Antibody Fv substitutions against Malassezia protein yippee-like

Target, protein yippee-like from Malassezia: MGWNQRVYLNSAQIYVCKNCKTHLATEANVISKDFSGKLGEAYLMWQVVNSEEDEFEEREMRTGKHVVCDIYCSRCRNYVGWKYCYAFLSSERYKEGKYLLEAARLTRSGYDRDDD

Starting Fv, numbered sequentially along each chain: VH: QVQLQQSDAELVKPGASVKISCKASGYTFTFPGMHWVKQKPEQGLEWIGYIDIDNGNTKYNEKFKGKATLTADKSSSTAYMQLNSLTSEDSAVYFCKMTSRPYWGQGTTLTVSS VL: DIVMTQSQKFMSTSLGNRVSVTCKASQNIYNFLAWFQQKPGQSPKTLIYSATSLASGVPDRFTGSGSGTDFTLTINNVQSEDLAEYFCQQLFQSNRTFGGGTKLEIK

Backbone model:
């Protein structure tokens, strides 16, 4: 029998849920910041923690059809992005298993970085 | 604690139209998808269509184009399904179901009787 | 459209037994399949998502298996509250088709 325990990331640069500060990802998880989500700027990530996945949905995107599942912060249940589950175009298959986080739903915890 | 509350059962005559509502509460409306599903006893479940409550975009099962019209009112967090030109084949229980958080409404029974 | 087939419409078993409900897709749907339980007079309830993942609050005597075209829902140690209809749904394509359902009776 297991309880769902929150993961606490141990890194100098952590992205947290803007609403409840739950840890979601580290800067090292970022693959690219040149993505767009529903809310504007978004980040493609190797891994995201403390998220819950919704049902699969086929979604038409500029880069073709994908199957995705929206993801929500496990604590406050606010929408934070989606997971790429399947890409119909082979050129887009590199996204499969990766996550997109909405920059508008993130803030950095304990981070004092100058965006040079 | 998301809840989907559907409107009451309807008894209508053939040829009429009916509008079934599904009101969502207990969440923010950012990116809610609302699906509609038809259930007849012996015929199982059929997906009718989808509406994005924020922008009104819809997708329909081809079988239900012309039969069903999906709309939404973002300010009241309510999705609607209008069924037109009713026949006995439209007698069923209709469910709304939220995409982004898979919650089901309680169902609305429609009886089309001459 | 992707056709989802549940070849058994009715199954009968006894308390404590193990039963398996099958679902076959007309084409590869990878793992984009959910299982639902619907008790008489109630709305459907998600049991399994992503073919094998147990939904929150569902007893671990329910398990899902399979991928591609052949999927199975297994109920171990069947309980009286498992009296219900079970159906699968593919979520690979927008027209989210359902299986025809399998009604489980408990002797």
């Amino acid at each position: 029998m297991g309880w769902n325990q929150r993961v606490y990331l141990n890194s100098a640069q952590i992205y947290v849920c803007k609403n409840c500060k739950t840890h979601l990802a580290t800067e090292a998880n970022v693959i690219s910041k040149d993505f767009s989500g529903k809310l504007g700027e978004a980040y493609l990530m190797w891994q995201v923690v403390n998220s819950e996945e919704d049902e699969f949905e086929e979604r038409e995107m500029r880069t073709g059809k994908h199957v995705v599942c929206d993801i929500y912060c496990s604590r406050c249940r606010n929408y934070v992005g989606w997971k790429y589950c399947y890409a119909f175009l082979s050129s887009e298959r590199y996204k499969e298993g990766k996550y997109l986080l909405e920059a508008a739903r993130l803030t950095r915890s304990g981070y004092d970085r100058d965006d040079d | 604690q998301v809840q989907l509350q559907q409107s009451d059962a309807e008894l209508v005559k053939p040829g009429a139209s009916v509008k079934i509502s599904c009101k969502a509460s207990g969440y923010t409306f950012t990116f809610p998808g609302m699906h509609w599903v038809k259930q007849k006893p012996e015929q199982g479940l059929e997906w009718i269509g989808y509406i994005d409550i924020d922008n009104g975009n819809t997708k329909y099962n081809e079988k239900f184009k012309g039969k069903a019209t999906l709309t939404a009112d973002k300010s009241s967090s309510t999705a609607y399904m209008q069924l037109n030109s009713l026949t006995s084949e439209d007698s069923a229980v209709y469910f709304c179901k939220m995409t982004s958080r898979p919650y089901w409404g309680q169902g609305t029974t429609l009886t089309v009787s001459s | 459209d992707i056709v989802m087939t549940q070849s058994q419409k009715f199954m009968s078993t006894s308390l404590g037994n193990r039963v398996s409900v099958t679902c076959k897709a007309s084409q590869n749907i990878y793992n984009f399949l959910a299982w639902f339980q619907q008790k008489p007079g109630q709305s459907p309830k998600t049991l399994i998502y992503s073919a094998t993942s147990l939904a929150s609050g569902v007893p671990d005597r329910f398990t899902g298996s399979g991928s591609g075209t052949d999927f199975t829902l297994t109920i171990n140690n069947v309980q009286s509250e498992d009296l219900a209809e079970y159906f699968c749904q593919q979520l690979f394509q927008s027209n989210r088709t359902f299986g025809g359902g399998t009604k489980l009776e408990i002797k």

All structures and changes in binding described here are predictions, not measurements.

The first candidate is VH R101->K / VL Y30->R / VL L91->V. VH R101 hydrogen-bonds through its backbone to target D54 and sits near the like-charged target R77. VL Y30 packs against and hydrogen-bonds to target Y86, and VL L91 rests on target E55 and F56. The combination is worth a look, because it is predicted to impair binding severely. No reliable bound structure emerges. Losing an aromatic ring and shortening a packing side chain could both hurt, but the effects cannot be separated.

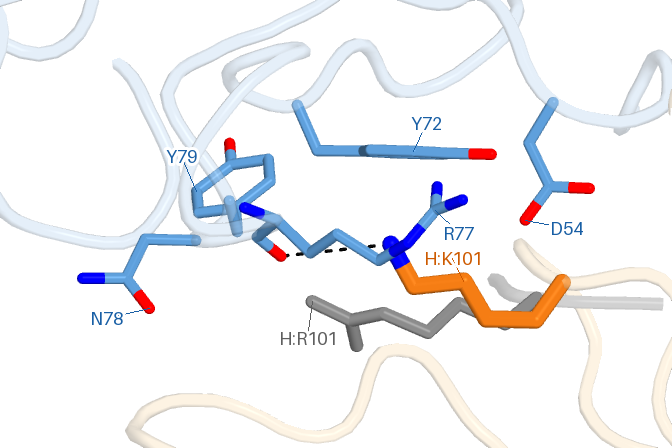
VH R101->K near target D54, Y72 and R77, with the old side chain gray, the new one orange and target residues blue. The close-ups each come from a single predicted structure, whose polar contacts are dashed; only those that persist from model to model count as bonds in the text.

Next is VH F31->M / VH T99->N / VL L91->A. VH F31 packs against target K38, L39 and Y79, VH T99 grazes target D54, E55 and E57, and VL L91 lies on target E55 and F56. Note on this set: predicted binding goes far down. The complex cannot be modelled with confidence. Reduced packing at VH 31 or VL 91 is a plausible cause, though neither change is isolated.

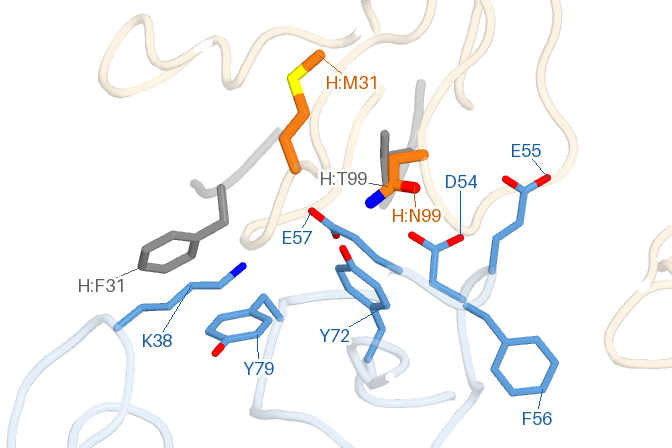
VH F31->M / VH T99->N laid onto the parent's pose, with target K38, D54, E55 and Y79.

VH R101->N replaces only the CDR-H3 arginine that has a backbone hydrogen bond to target D54 and lies close to target R77. When binding is computed, this variant binds much less strongly than the parent, and its placement is uncertain. The contacts do not explain this: asparagine removes a potential repulsion, and a backbone bond needs no particular side chain. The arginine may help shape the loop.

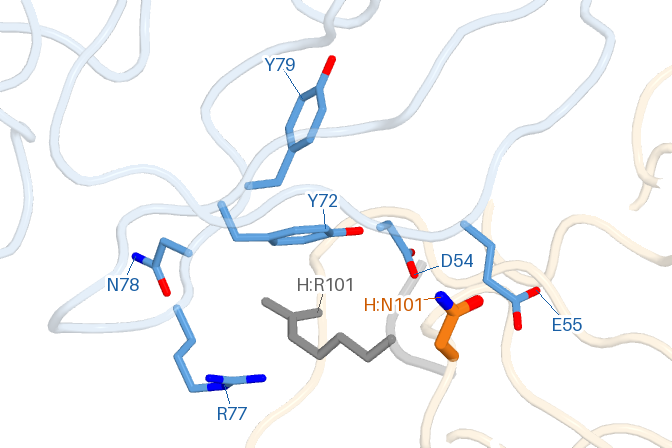
VH R101->N laid onto the parent's pose, near target D54, E55 and R77.

VH T30->D changes a CDR-H1 threonine that hydrogen-bonds to target R105. It is worth a look, because it improves predicted binding. The aspartate forms a salt bridge with the same arginine, so the likely gain is a charge pair in place of a neutral polar contact. This candidate becomes the parent.

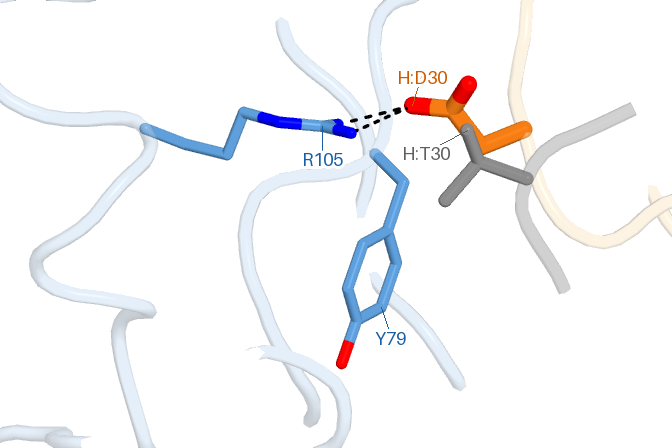
VH T30->D with target Y79 and R105.

VH P102->R alters a CDR-H3 proline that touches target E55 in the starting design but has no stable contact in the current parent. Note on this substitution: predicted binding goes up. The arginine has no stable contact either, so direct interactions do not account for the gain. A freer backbone or added positive charge near an acidic stretch of the target might contribute. The substitution is carried forward.

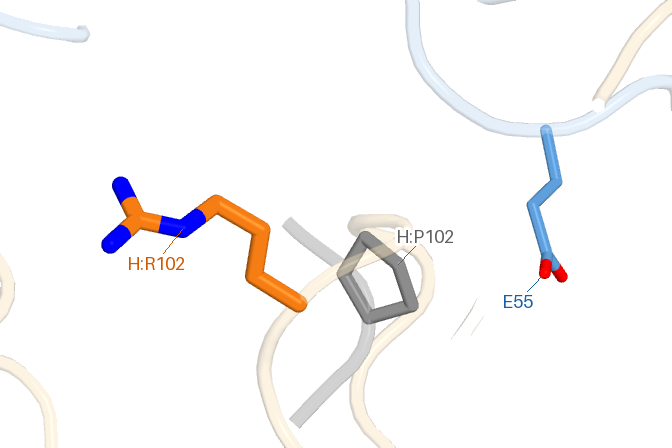
VH P102->R with target E55.

In VH T28->S / VH F29->Y / VL R96->Q, the old VH T28 hydrogen-bonds to the backbone of target C76, and VH F29 packs against target Y72 and R77. VL R96 makes a salt bridge with target E55 and a hydrogen bond to the backbone of target F56. The variant is computed to bind far less strongly than the parent. VH S28 keeps its bond, VH Y29 keeps only the packing on target Y72, and VL S94 gains packing on target E58. VL Q96 loses its hold on the target altogether, which makes the missing arginine the likeliest cause, although it is not tested alone.

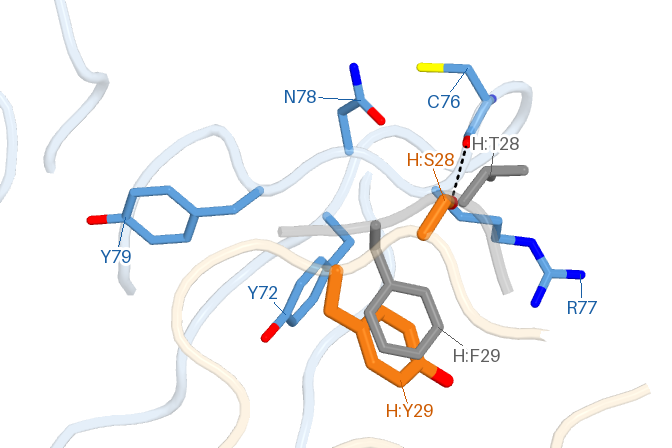
VH T28->S / VH F29->Y with target Y72, C76 and R77.

VL L91->S swaps the CDR-L3 leucine lying against target E55 and F56 for a small polar residue. This one merits a look because it sharply impairs predicted binding, leaving no dependable bound structure. Serine probably cannot cover the phenylalanine ring as leucine does. The earlier candidates with valine and alanine here also fit a need for nonpolar bulk, though they carry other substitutions.

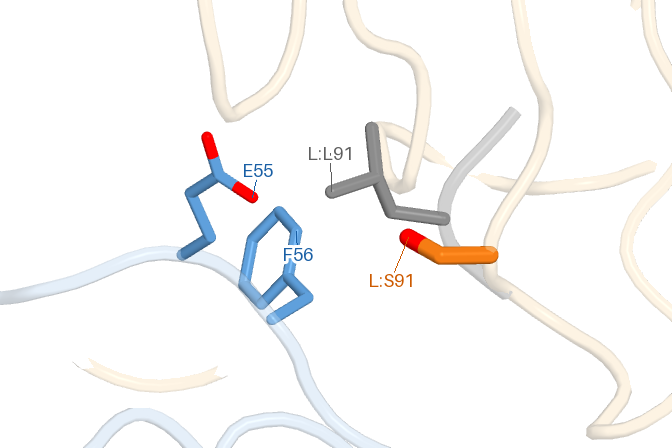
VL L91->S with target E55 and F56.

VH F31->Y adds a hydroxyl to the ring that packs against target K38, L39 and Y79. Note on this substitution: predicted binding goes down. The tyrosine keeps target L39 and Y79 but loses K38. Nearby, VH T28 loses its bond to the target C76 backbone and VH F29 leaves target Y72. In exchange, VH Y50 packs against and hydrogen-bonds to target E57, and VH R101 regains a backbone bond to target D54 that the parent lacks. With the surrounding CDR-H1 sequence as it is, the tyrosine seems to shift the loop at a net cost.

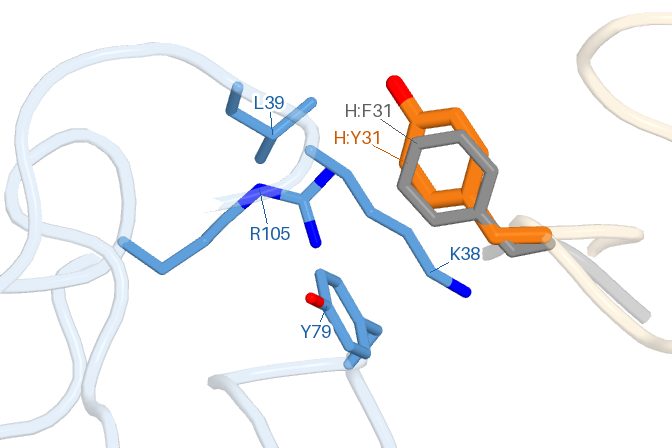
VH F31->Y with target K38, L39 and Y79.

VH T28->I removes the hydroxyl from the residue that hydrogen-bonds to the backbone of target C76. In the prediction, the variant binds about as strongly as the parent. The isoleucine makes no lasting contact, but VH Y27 takes over the bond to target C76, packs against target R77 and hydrogen-bonds to target N78. The neighbor apparently makes up for the loss. The parent is retained.

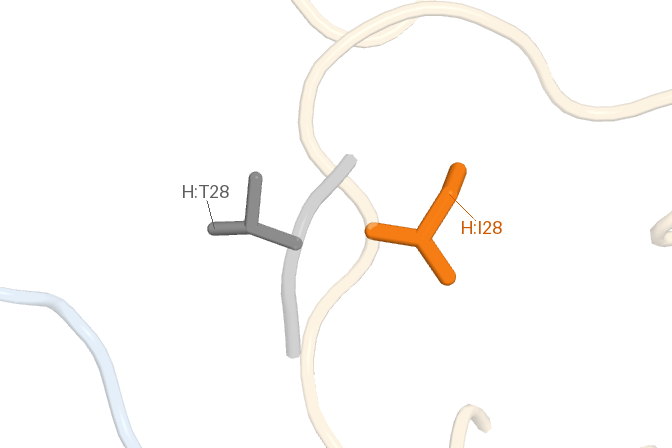
VH T28->I with the old binder laid onto the new pose, and no target residue close enough to be drawn.

VL S50->Y puts a large ring where a CDR-L2 serine sits against target F56. It is worth a look, because it greatly impairs modelled binding. No trustworthy complex results. VL F32 and VL L91 already pack against the same target ring, so there may be no room for a tyrosine.

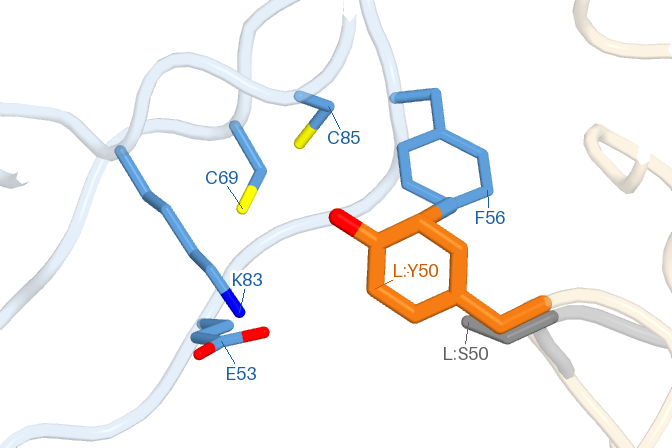
VL S50->Y with target E53, F56, K83 and C85.

VH K59->Y replaces a CDR-H2 lysine that, in this parent, forms a salt bridge with target E57 and hydrogen-bonds to the backbone of target E58. Note on this candidate: predicted binding falls steeply. Where the Fv would sit is unclear. Tyrosine cannot supply the charge pair, and its rigid ring may fit poorly beside these glutamates.

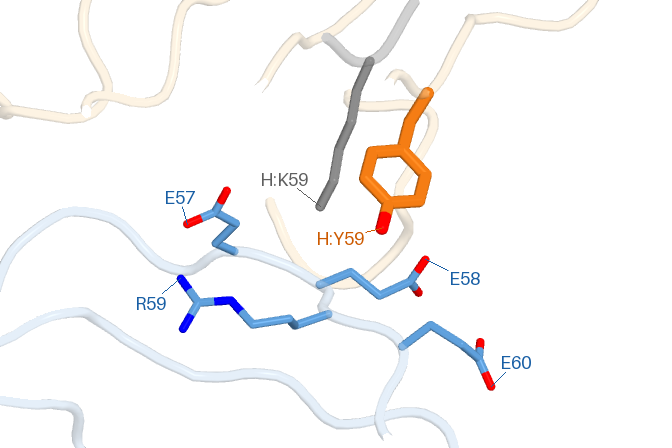
VH K59->Y with target E57, E58, R59 and E60.

VH T28->E / VH F31->R / VL S94->A changes the threonine bonded to the target C76 backbone, the ring on target K38, L39 and Y79, and a serine that hydrogen-bonds to target E58. The variant is expected to bind less strongly than the parent. VH E28 has no stable contact, and VL A94 only packs against target E58. VH R31 gains a salt bridge with target D70 and still packs on target K38, but its charge lies close to both that lysine and target R59. VH D30 adds packing on target Y79, and VH Y50 a hydrogen bond to target E57. Repulsion and the lost ring and hydrogen bonds may together outweigh these gains.

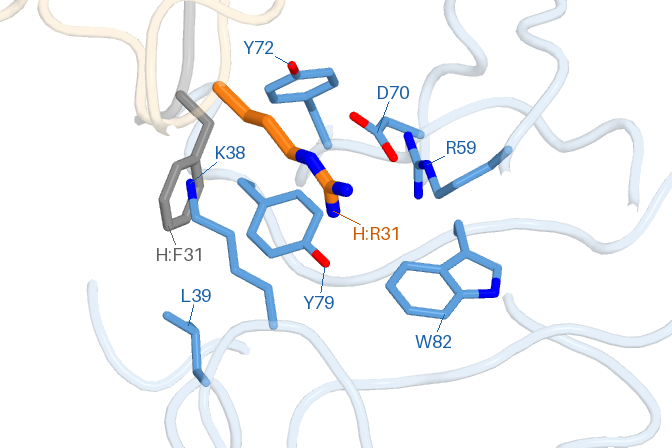
VH F31->R with target K38, L39, R59, D70 and Y79.

VH F31->Y / VH P32->V / VH G33->N changes consecutive CDR-H1 residues. The phenylalanine packs against target K38, L39 and Y79, while the proline and glycine have no regular contact. The combination is worth a look, because it improves predicted binding. VH Y31 packs against target L39 and Y79 and makes a backbone hydrogen bond to target Y72. VH V32 stays clear of the target, and VH N33 just brushes target E57. VH D30 gains a hydrogen bond to the target Y79 backbone, and VH Y50 again packs against and bonds to target E57.

The tyrosine alone lowers predicted binding in the same parent, so the gain depends on one or both neighboring substitutions. Replacing proline and glycine changes the backbone shapes available and may seat the loop better. All three substitutions pass into the new parent.

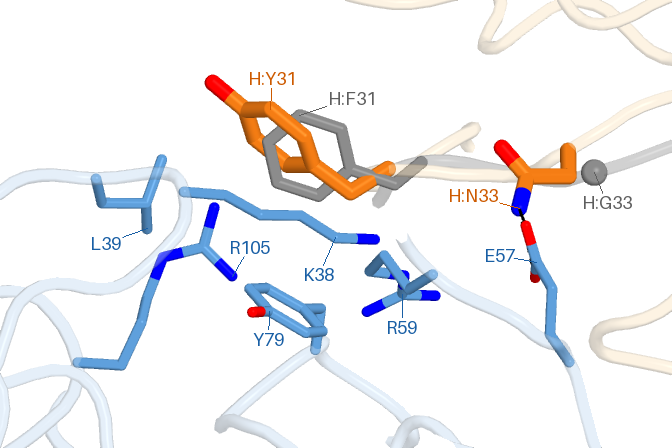
VH F31->Y / VH G33->N with target K38, L39, E57 and Y79.

VL L91->S is tried on this new parent, where the leucine still packs against target E55 and F56. Note on the repeat: predicted binding goes far down. Once more there is no reliable complex, suggesting that the revised CDR-H1 cannot compensate for lost packing in CDR-L3.

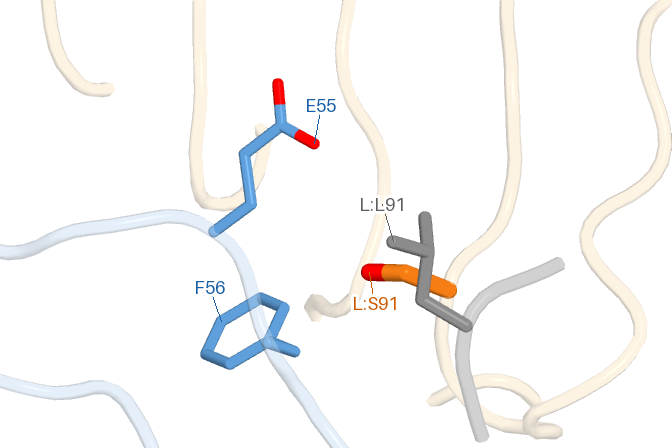
VL L91->S with target E55 and F56.

VL Q93->S shortens a CDR-L3 glutamine that only skims target E58. As computed, the variant binds about as strongly as the parent. The serine makes the same marginal contact, so this side chain probably contributes little. The substitution is not carried forward.

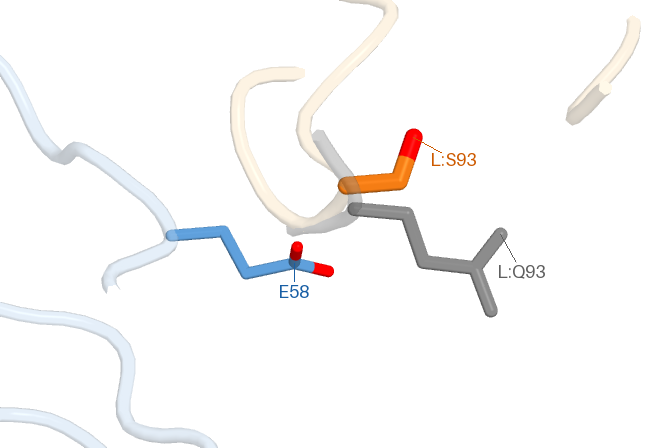
VL Q93->S with target E58.

The best design overall carries VH T30->D / VH F31->Y / VH P32->V / VH G33->N / VH P102->R, with VL unchanged. Its interface is modelled with confidence, and it is predicted to bind far better than the starting Fv.

Its sequence: VH: QVQLQQSDAELVKPGASVKISCKASGYTFDYVNMHWVKQKPEQGLEWIGYIDIDNGNTKYNEKFKGKATLTADKSSSTAYMQLNSLTSEDSAVYFCKMTSRRYWGQGTTLTVSS VL: DIVMTQSQKFMSTSLGNRVSVTCKASQNIYNFLAWFQQKPGQSPKTLIYSATSLASGVPDRFTGSGSGTDFTLTINNVQSEDLAEYFCQQLFQSNRTFGGGTKLEIK

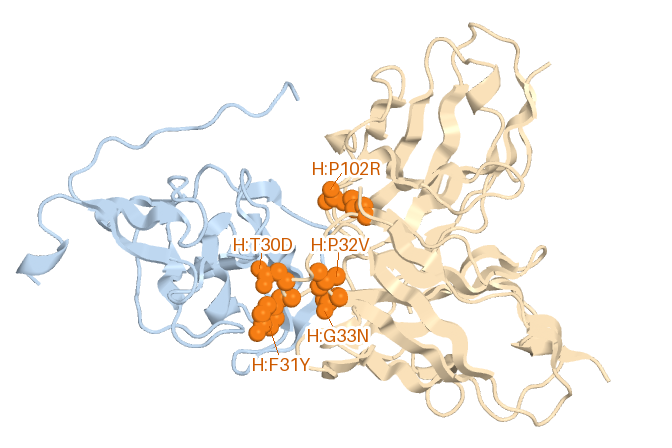
The whole final complex, with the target pale blue, the binder pale orange and side chains that differ from the start as orange spheres.

The predictions favor a binder that meets the target's acidic stretch from D54 to E58 with positive charges and hydrogen bonds. VH K97 and VL R96 pair with target E55, while VH S100, VH Y50 and VL S94 bond to target D54, E57 and E58, respectively. The nonpolar patch of target F56, V67, Y86 and F88 suits the rings of VL Y30, F32 and F92, with leucine at VL 91 and a small residue at VL 50.

In CDR-H1, the predictions favor aspartate at VH 30 opposite target R105, and an aromatic at VH 31 against target L39 and Y79, where tyrosine helps only alongside the changes at VH 32 and 33. Arginine is preferred at VH 101 and 102, and lysine at VH 59, although none has a favorable contact in the final model that explains it. VH 28 and VL 93 tolerate isoleucine and serine, respectively. The changes to avoid are a smaller residue at VL 91, a bulky ring at VL 50 or VH 59, asparagine at VH 101 and, on less direct evidence, loss of the charge at VL 96.